# Redesigning a nanobody against a DUF4467 domain-containing protein

The nanobody covered a surface built mainly from β-strands and their connecting loops, bordered by a helix, on a DUF4467 domain-containing protein from Bacteroidota. Every structure and effect described here was computed, and none was measured.

Target sequence: MKIRFIFLFLIFFGLLSCNNKSSTEIYELVKQTEKIQIVFNTRLDKYTDITERRDIRKFDDYISEEDTPIYNCGYDGYIIFFGEQGSVRMDFNLSDDCQHVLYIFGDVLQTKKLTPDGLEYLRSLQPK

Starting nanobody: DVQLVESGGGSVQAGGSLRLSCAASGRSFGLDRLAWFRQAPGKEREFVVAIKRYSGSTSYADSVKGRFTISVDNAKDTVYLQMNSLKPEDTAVYYCAARYAFSRSGGEYKYWGLGTQVTVSS

The predicted pose of the binder on its target:
Amino acid sequence: MKIRFIFLFLIFFGLLSCNNKSSTEIYELVKQTEKIQIVFNTRLDKYTDITERRDIRKFDDYISEEDTPIYNCGYDGYIIFFGEQGSVRMDFNLSDDCQHVLYIFGDVLQTKKLTPDGLEYLRSLQPK
Amino acid sequence: DVQLVESGGGSVQAGGSLRLSCAASGRSFGLDRLAWFRQAPGKEREFVVAIKRYSGSTSYADSVKGRFTISVDNAKDTVYLQMNSLKPEDTAVYYCAARYAFSRSGGEYKYWGLGTQVTVSS
């Protein structure tokens, strides 16, 4: 095993890590989003609309890249990301044990952890 | 996975009406684009109408504009096709089709029902 090969591998690995940070599923979703609608399952007749570009961009910070297991905890509400390429529905749970989102992207079921900021934001909108 | 089941087909006289239903099940919560296609015997399958489920945006084939109306009941996870002023040329098997946003299928519909027969007699 050549020491030069190991060194080049480590350098290459570091460069790939830096480049991969700029393009995630959530970043791509948020980039094409024109409006966000948030609905809580306890009040299906009311919703929060978000149309300001600045506020829409914050959703890239609300959902982490950390995968979760598929929980059996149900969902407190959902978010619709409206965009020209289509709309994506993201279900969320805010309970202490489950704090995650569920959505389909690239025909694949995704389950991601909510960030502390995402949890705080969604709880601030919760009825009552 | 996703399953689509059509119903409401049948026989009707020209000028009559039918309402087709397509019930979605499985991981259907994220389906955004829902469509109806049809295929007459000996012909290629053709587009009839599509709807973007959440925005309500629709697109109709010219041959059915003004006669057909697509709608969605998100609570029942069901898409409808109201067909009025039916003509013998509308005779076909009607298929429900669906896909997610950001599908790897390149814009093609990934999920299909088995179809329901519509027959319009003179």

Residues are numbered sequentially along each chain, not by an antibody scheme. The binder's CDR1 reached the target's strands around Ser87 and Ile104, CDR2 lay near target Ile80 and Phe82, and CDR3 met the helix and the loop holding target Gly106 and Asp107. Each variant was built on the running best, initially the starting nanobody, and compared with it.

## S103R and R104H

In the binder's CDR3, Ser103 hydrogen-bonded to target Asp107, while Arg104 lay against target Gly106 and made backbone-mediated hydrogen bonds to both residues. With these positions replaced, the variant was far less likely to bind, by the model. It had no reliable placement on the target, so any disruption of those bonds could only be inferred.

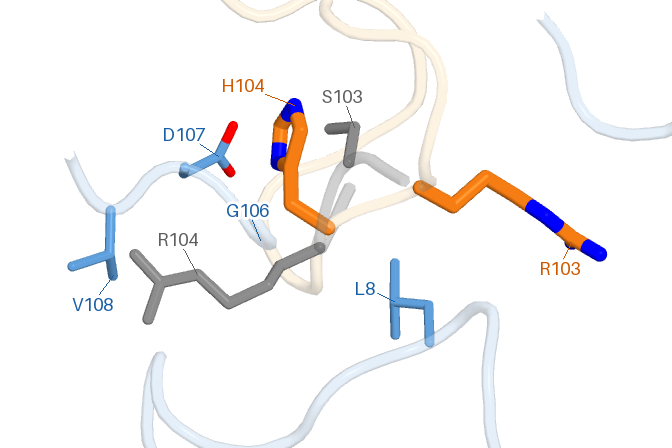
S103R and R104H near target Gly106 and Asp107, with old side chains gray, new ones orange and target residues blue. These views use one predicted model apiece and draw its polar contacts as dashes; the description keeps to bonds found in a majority of the models.

## F29L, F102L and K110A

Binder Phe29, in CDR1, rested on target Arg89, Leu102, Tyr103 and Ile104. In CDR3, Phe102 touched target Leu29, Gln32, Gln85, Val88 and Phe105, and Lys110 formed a salt bridge with target Asp107. Predicted affinity fell sharply, and no dependable complex emerged. Losing both rings and the charge may have stripped away too much at once.

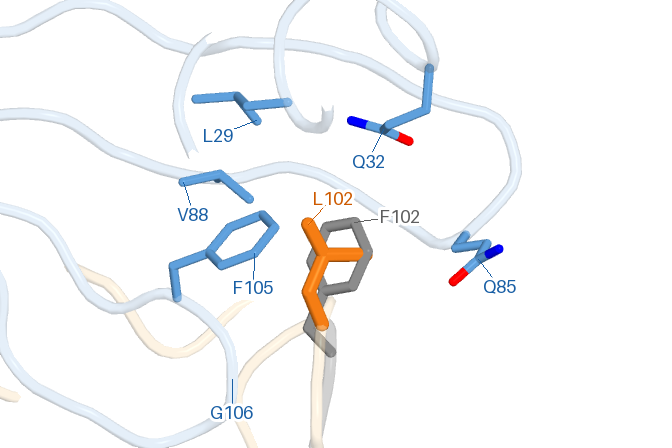
F102L among target Leu29, Gln32, Gln85, Val88 and Phe105.

## K52R and K110Q

Binder Lys52, in CDR2, only grazed target Glu84, while Lys110 paired with target Asp107. The variant outperformed the start in silico and became the running best. Arg52 brushed target Gly83, Glu84 and Gly86, and Gln110 exchanged the salt bridge for a hydrogen bond. These modest changes did not clearly explain the gain.

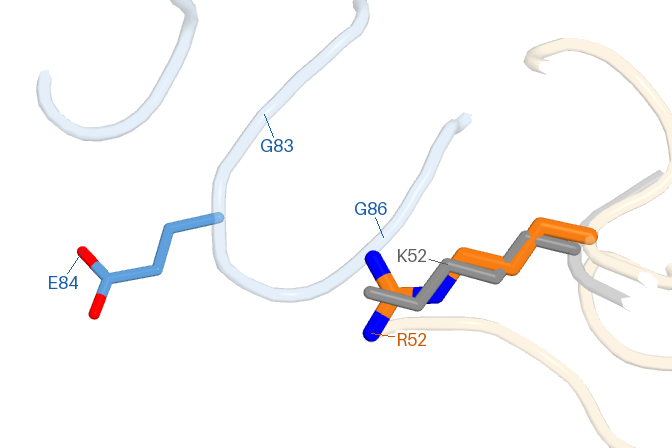
K52R beside target Gly83, Glu84 and Gly86.

## Y100L and S105Q

In CDR3, binder Tyr100 lay against target Ile104 and Asp107, and Ser105 skimmed that aspartate. The replacements were expected to reduce affinity greatly. Both new residues kept the same partners, although binder Ser55 lost contact with target Phe82. Leucine may have been a poor substitute for a flat ring, but the contacts hardly accounted for so large a drop.

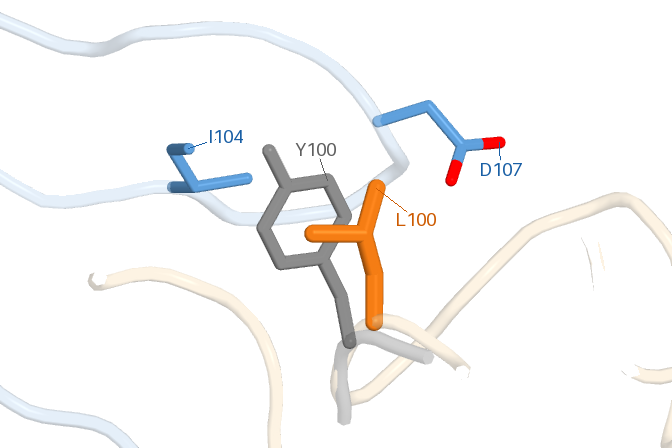
Y100L beside target Ile104 and Asp107.

## R104P and Q110K

Binder Arg104 was hydrogen-bonded to the target's Gly106–Asp107 loop, and Gln110 to Asp107. Predicted affinity stayed about level, so the running best was retained. Pro104 nestled against both loop residues without hydrogen bonds, Lys110 restored the salt bridge, and binder Phe29 lost target Tyr103 and Leu109. Gains and losses may have canceled, but arginine was evidently dispensable in this combination.

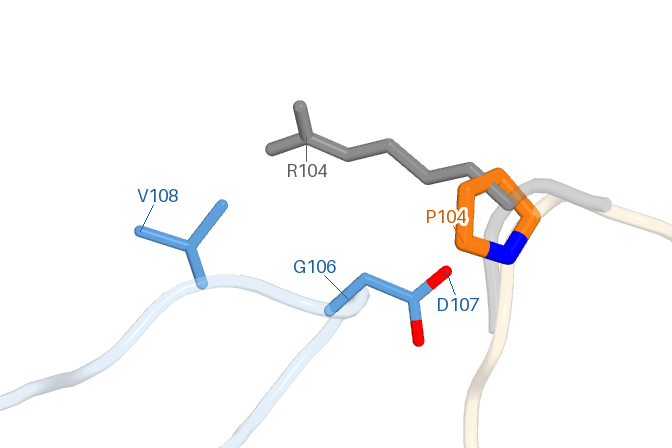
R104P next to target Gly106, Asp107 and Val108.

## F29I and Y100H

Binder Phe29 now spanned target Arg89, Leu102, Tyr103, Ile104 and Leu109, with binder Tyr100 adjoining target Ile104 and Asp107. The variant was predicted to bind more weakly. Ile29 reached target Asp91 but gave up Tyr103 and Leu109, while His100 kept Ile104 and hydrogen-bonded to Asp107. The new bond apparently could not make up for reduced nonpolar coverage.

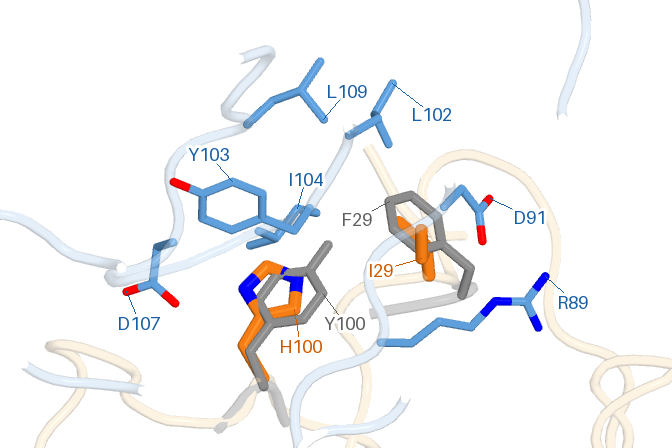
F29I and Y100H near target Arg89, Asp91, Leu102, Tyr103, Ile104, Asp107 and Leu109.

## Y100V and R104E

Binder Tyr100 touched target Ile104 and Asp107, and Arg104 held the target's Gly106–Asp107 loop. This pair underperformed badly in silico. Val100 kept its partners and added target Gly106, but Glu104 made no lasting contact, perhaps repelled by Asp107. Binder Tyr111 gained a hydrogen bond to that aspartate, while CDR1 and CDR2 lost packing against target Leu109, Ser87 and Phe82.

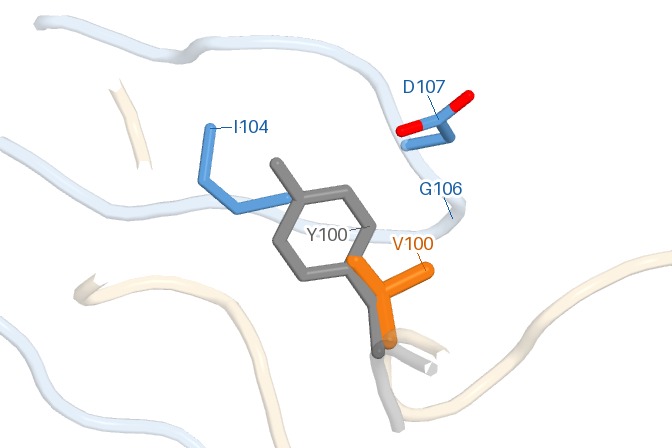
Y100V beside target Ile104, Gly106 and Asp107.

## L34F and Q110K

Binder Leu34, in CDR1, had no persistent target contact, and Gln110 hydrogen-bonded to target Asp107. Predicted affinity rose, and both replacements were carried forward. Lys110 regained its salt bridge, Phe34 stayed off the target, and binder Arg27 lost target Leu109. Charge pairing may have helped, but lysine was absent from the earlier improved variant, so an indirect effect of Phe34 on loop shape was also plausible.

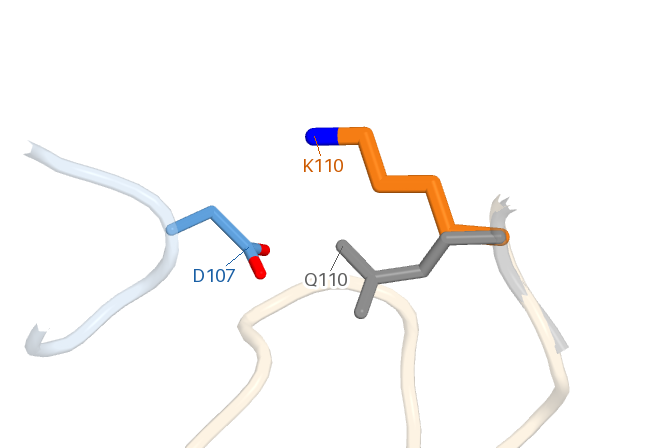
Q110K next to target Asp107.

## Y54F, S55A and S57D

In CDR2, binder Tyr54 covered target Ile80, Phe82, Ser87 and Arg89, Ser55 touched target Phe82, and Ser57 had no regular partner. The variant was more likely to bind, by the model, and became the running best. Phe54 kept all but Phe82, which Ala55 only brushed, Asp57 remained free, and binder Tyr100 lost target Asp107. Shedding hydroxyls near a nonpolar patch may have eased burial, though the contacts showed no gain.

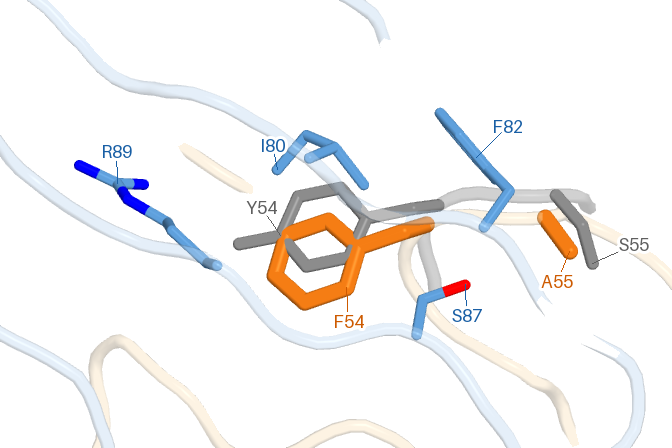
Y54F and S55A near target Ile80, Phe82, Ser87 and Arg89.

## R27Y and R52S

Binder Arg27, in CDR1, now touched target Ile104 and hydrogen-bonded to the backbone of target Asp107, while Arg52 bonded to the backbone of target Glu84. The variant performed about equally in silico and was not adopted. Tyr27 met target Leu109, Ser52 had no steady partner, and binder Ala55 settled against target Phe82. The lost hydrogen bonds seemed either minor or offset by the new packing.

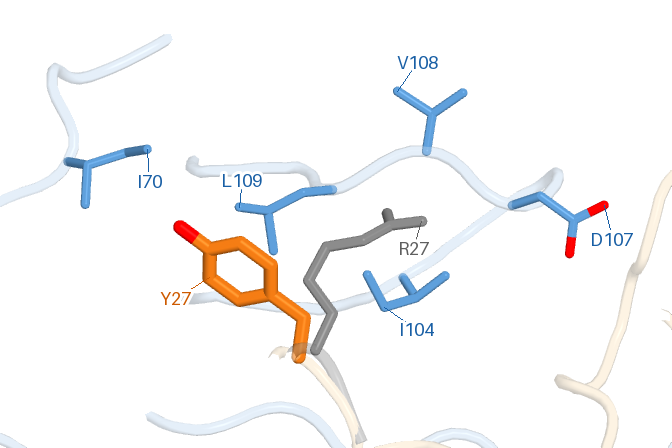
R27Y near target Ile104, Asp107 and Leu109.

## D32Y and Y100S

Binder Asp32, in CDR1, lay against target Gly86 and Ser87 and hydrogen-bonded to the latter's backbone. Binder Tyr100 touched target Ile104. The variant was predicted to bind far more weakly, and its position on the target was uncertain. A bulky ring at 32 could have crowded the target backbone, while serine at 100 offered little nonpolar surface.

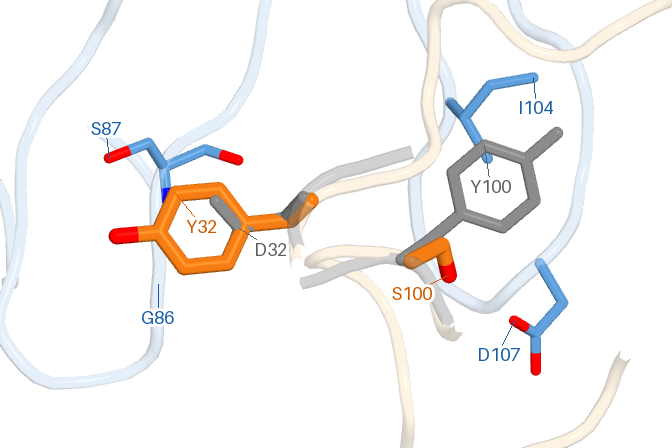
D32Y and Y100S, laid onto the earlier design's pose, near target Gly86, Ser87, Ile104 and Asp107.

## R52K and A55F

Binder Arg52 hydrogen-bonded to the backbone of target Glu84, and Ala55 lightly touched target Phe82. Predicted affinity fell, leaving the running best in place. Lys52 merely grazed Glu84, and Phe55 met Phe82 and Gly83, but binder Phe29 lost target Tyr103 and binder Phe54 lost target Arg89. The added bulk at 55 may have nudged its neighbors away.

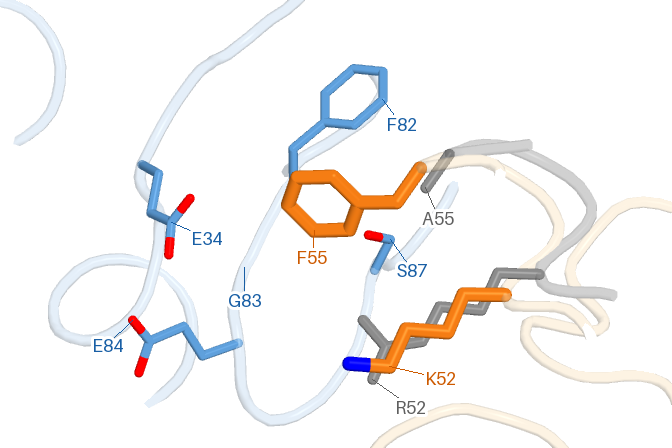
A55F and R52K near target Phe82, Gly83 and Glu84.

## Y100S and S103I

Binder Tyr100 rested on target Ile104, and Ser103 hydrogen-bonded to target Asp107. The pair was expected to reduce affinity substantially. Ser100 left Ile104 and hydrogen-bonded to Asp107, which Ile103 could only lean against. Binder Phe102 lost its backbone bond to target Gly106, Arg104 its packing there, and Phe29 its contact with target Leu109, suggesting that the disturbance spread beyond the edited positions.

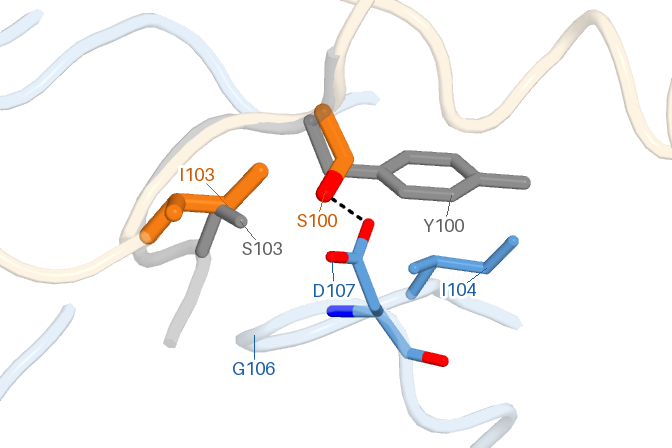
Y100S and S103I near target Ile104, Gly106 and Asp107.

## F29Y, D32T and R104H

Binder Phe29 covered the target patch around Leu102 and Ile104, Asp32 bonded to the backbone of target Ser87, and Arg104 engaged target Gly106 and Asp107. By the model, the variant was much less likely to bind. Without a trustworthy pose, the cause remained open, although burying a new hydroxyl at 29 or losing the bond at 32 could have been costly.

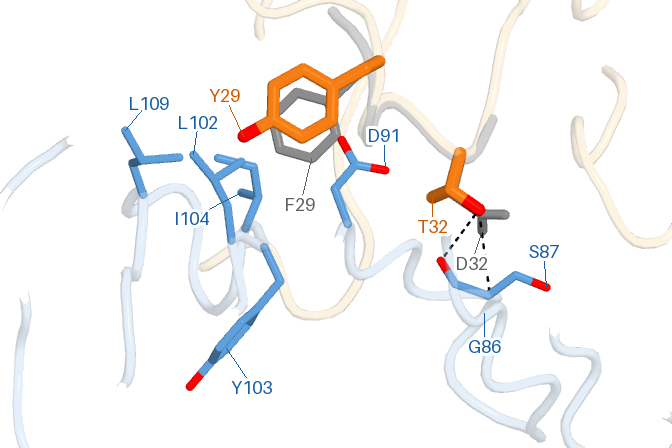
F29Y and D32T near target Gly86, Ser87, Leu102, Tyr103, Ile104 and Leu109.

## F54W and S103Y

Binder Phe54 touched target Ile80, Ser87 and Arg89, and Ser103 hydrogen-bonded to target Asp107. The variant underperformed in silico and was set aside. Trp54 added target Phe82, and binder Tyr100 regained Asp107. However, Tyr103 touched the aspartate without bonding to it, and binder Arg104 lost its backbone bond there. Those polar losses probably outweighed the extra packing.

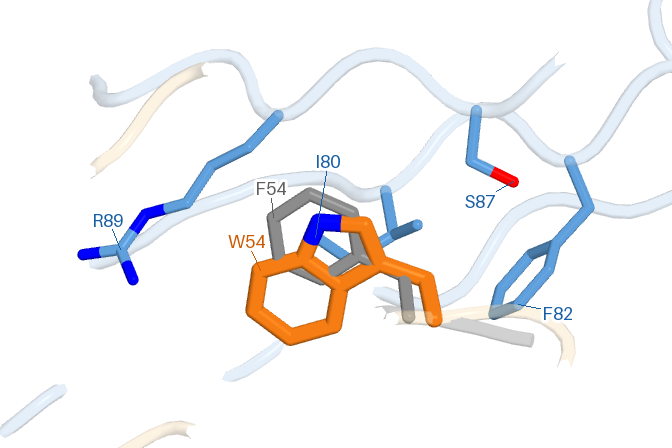
F54W among target Ile80, Phe82, Ser87 and Arg89.

## S28A and R52W

Binder Ser28, in CDR1, had no stable target contact, while Arg52 bonded to the backbone of target Glu84. The variant was predicted to bind more tightly and became the running best. Neither new side chain consistently touched the target, but binder Ala55 packed against target Phe82 and binder Tyr100 against target Asp107. Any benefit was probably indirect, perhaps through the way the loops sat.

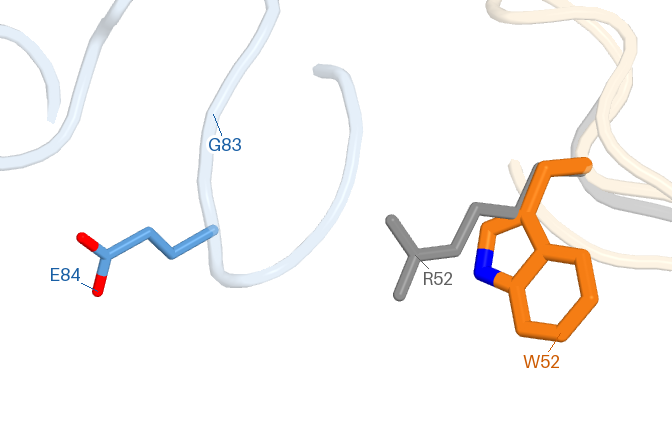
R52W near target Gly83 and Glu84.

## S103I and R104I

Binder Ser103 and Arg104 both hydrogen-bonded to the target's Gly106–Asp107 loop. With isoleucine at each position, predicted affinity fell steeply. Ile103 touched Asp107 and Ile104 touched Gly106, but their hydrogen bonds were gone, and binder Lys110 no longer packed against Asp107. Since proline had been tolerated at 104, losing the serine hydroxyl or adding branched bulk seemed the likelier cause.

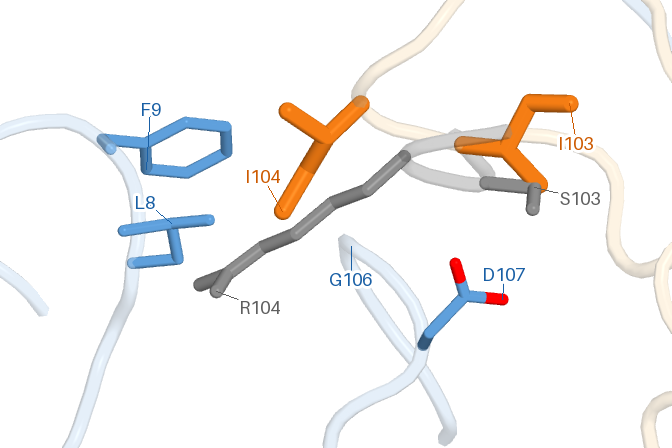
R104I and S103I, with the old binder laid onto the new pose, near target Gly106 and Asp107.

## A55W and F102V

Binder Ala55 touched target Phe82, while Phe102 sat among target Leu29, Gln32, Gln85, Val88 and Phe105. The replacements were expected to reduce affinity and were not kept. Trp55 retained Phe82 and added packing and a hydrogen bond at the backbone of target Gly83. Val102 preserved the backbone bond to target Gly106 but otherwise reached only Phe105, probably leaving the site underfilled.

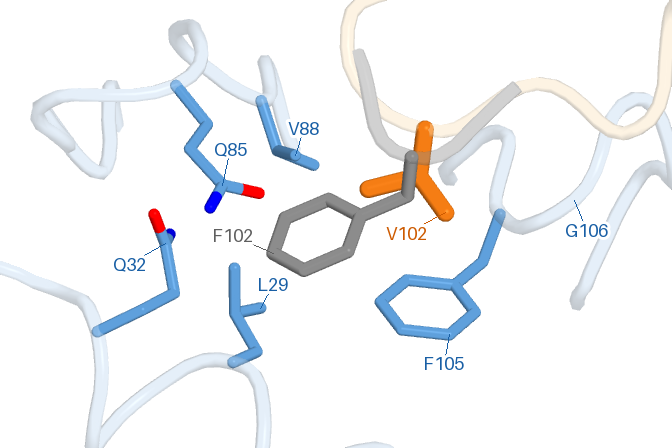
F102V among target Leu29, Gln32, Gln85, Val88, Phe105 and Gly106.

## The resulting design

The best design overall was the variant that introduced S28A and R52W. Relative to the start, it carried S28A, L34F, K52W, Y54F, S55A and S57D, with Lys110 restored. It was predicted to bind far more tightly, with a confidently modelled interface.

Final nanobody: DVQLVESGGGSVQAGGSLRLSCAASGRAFGLDRFAWFRQAPGKEREFVVAIWRFAGDTSYADSVKGRFTISVDNAKDTVYLQMNSLKPEDTAVYYCAARYAFSRSGGEYKYWGLGTQVTVSS

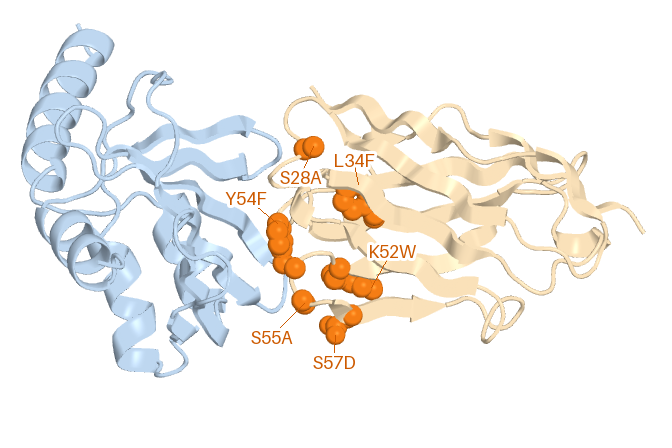
The whole final complex, with the target pale blue, the binder pale orange and side chains that differ from the start as orange spheres.

## What this target wants from a binder

Because replacements always came in groups, single-position preferences remained inferences. The predictions favored aromatic rings at the main packing sites: binder Phe29 over the strand patch around target Leu102 and Ile104, Phe102 between the target's helix and Val88 and Phe105, Tyr100 beside target Ile104, and Phe54 near target Ile80, with a small alanine at 55.

They also favored precise polar partners. Binder Asp32 bonded to the backbone of target Ser87, while Ser103, Arg104 and Lys110 gathered around target Gly106 and Asp107. Proline at 104 and glutamine at 110 were tolerated in the combinations tried.

The predictions argued against shrinking the rings at 29, 100 and 102, replacing Asp32, adding bulk at 55 or 103, and placing an acidic residue at 104. Gains came with the original CDR3 largely or wholly intact, alongside changes to CDR2 and to positions just outside the contact surface.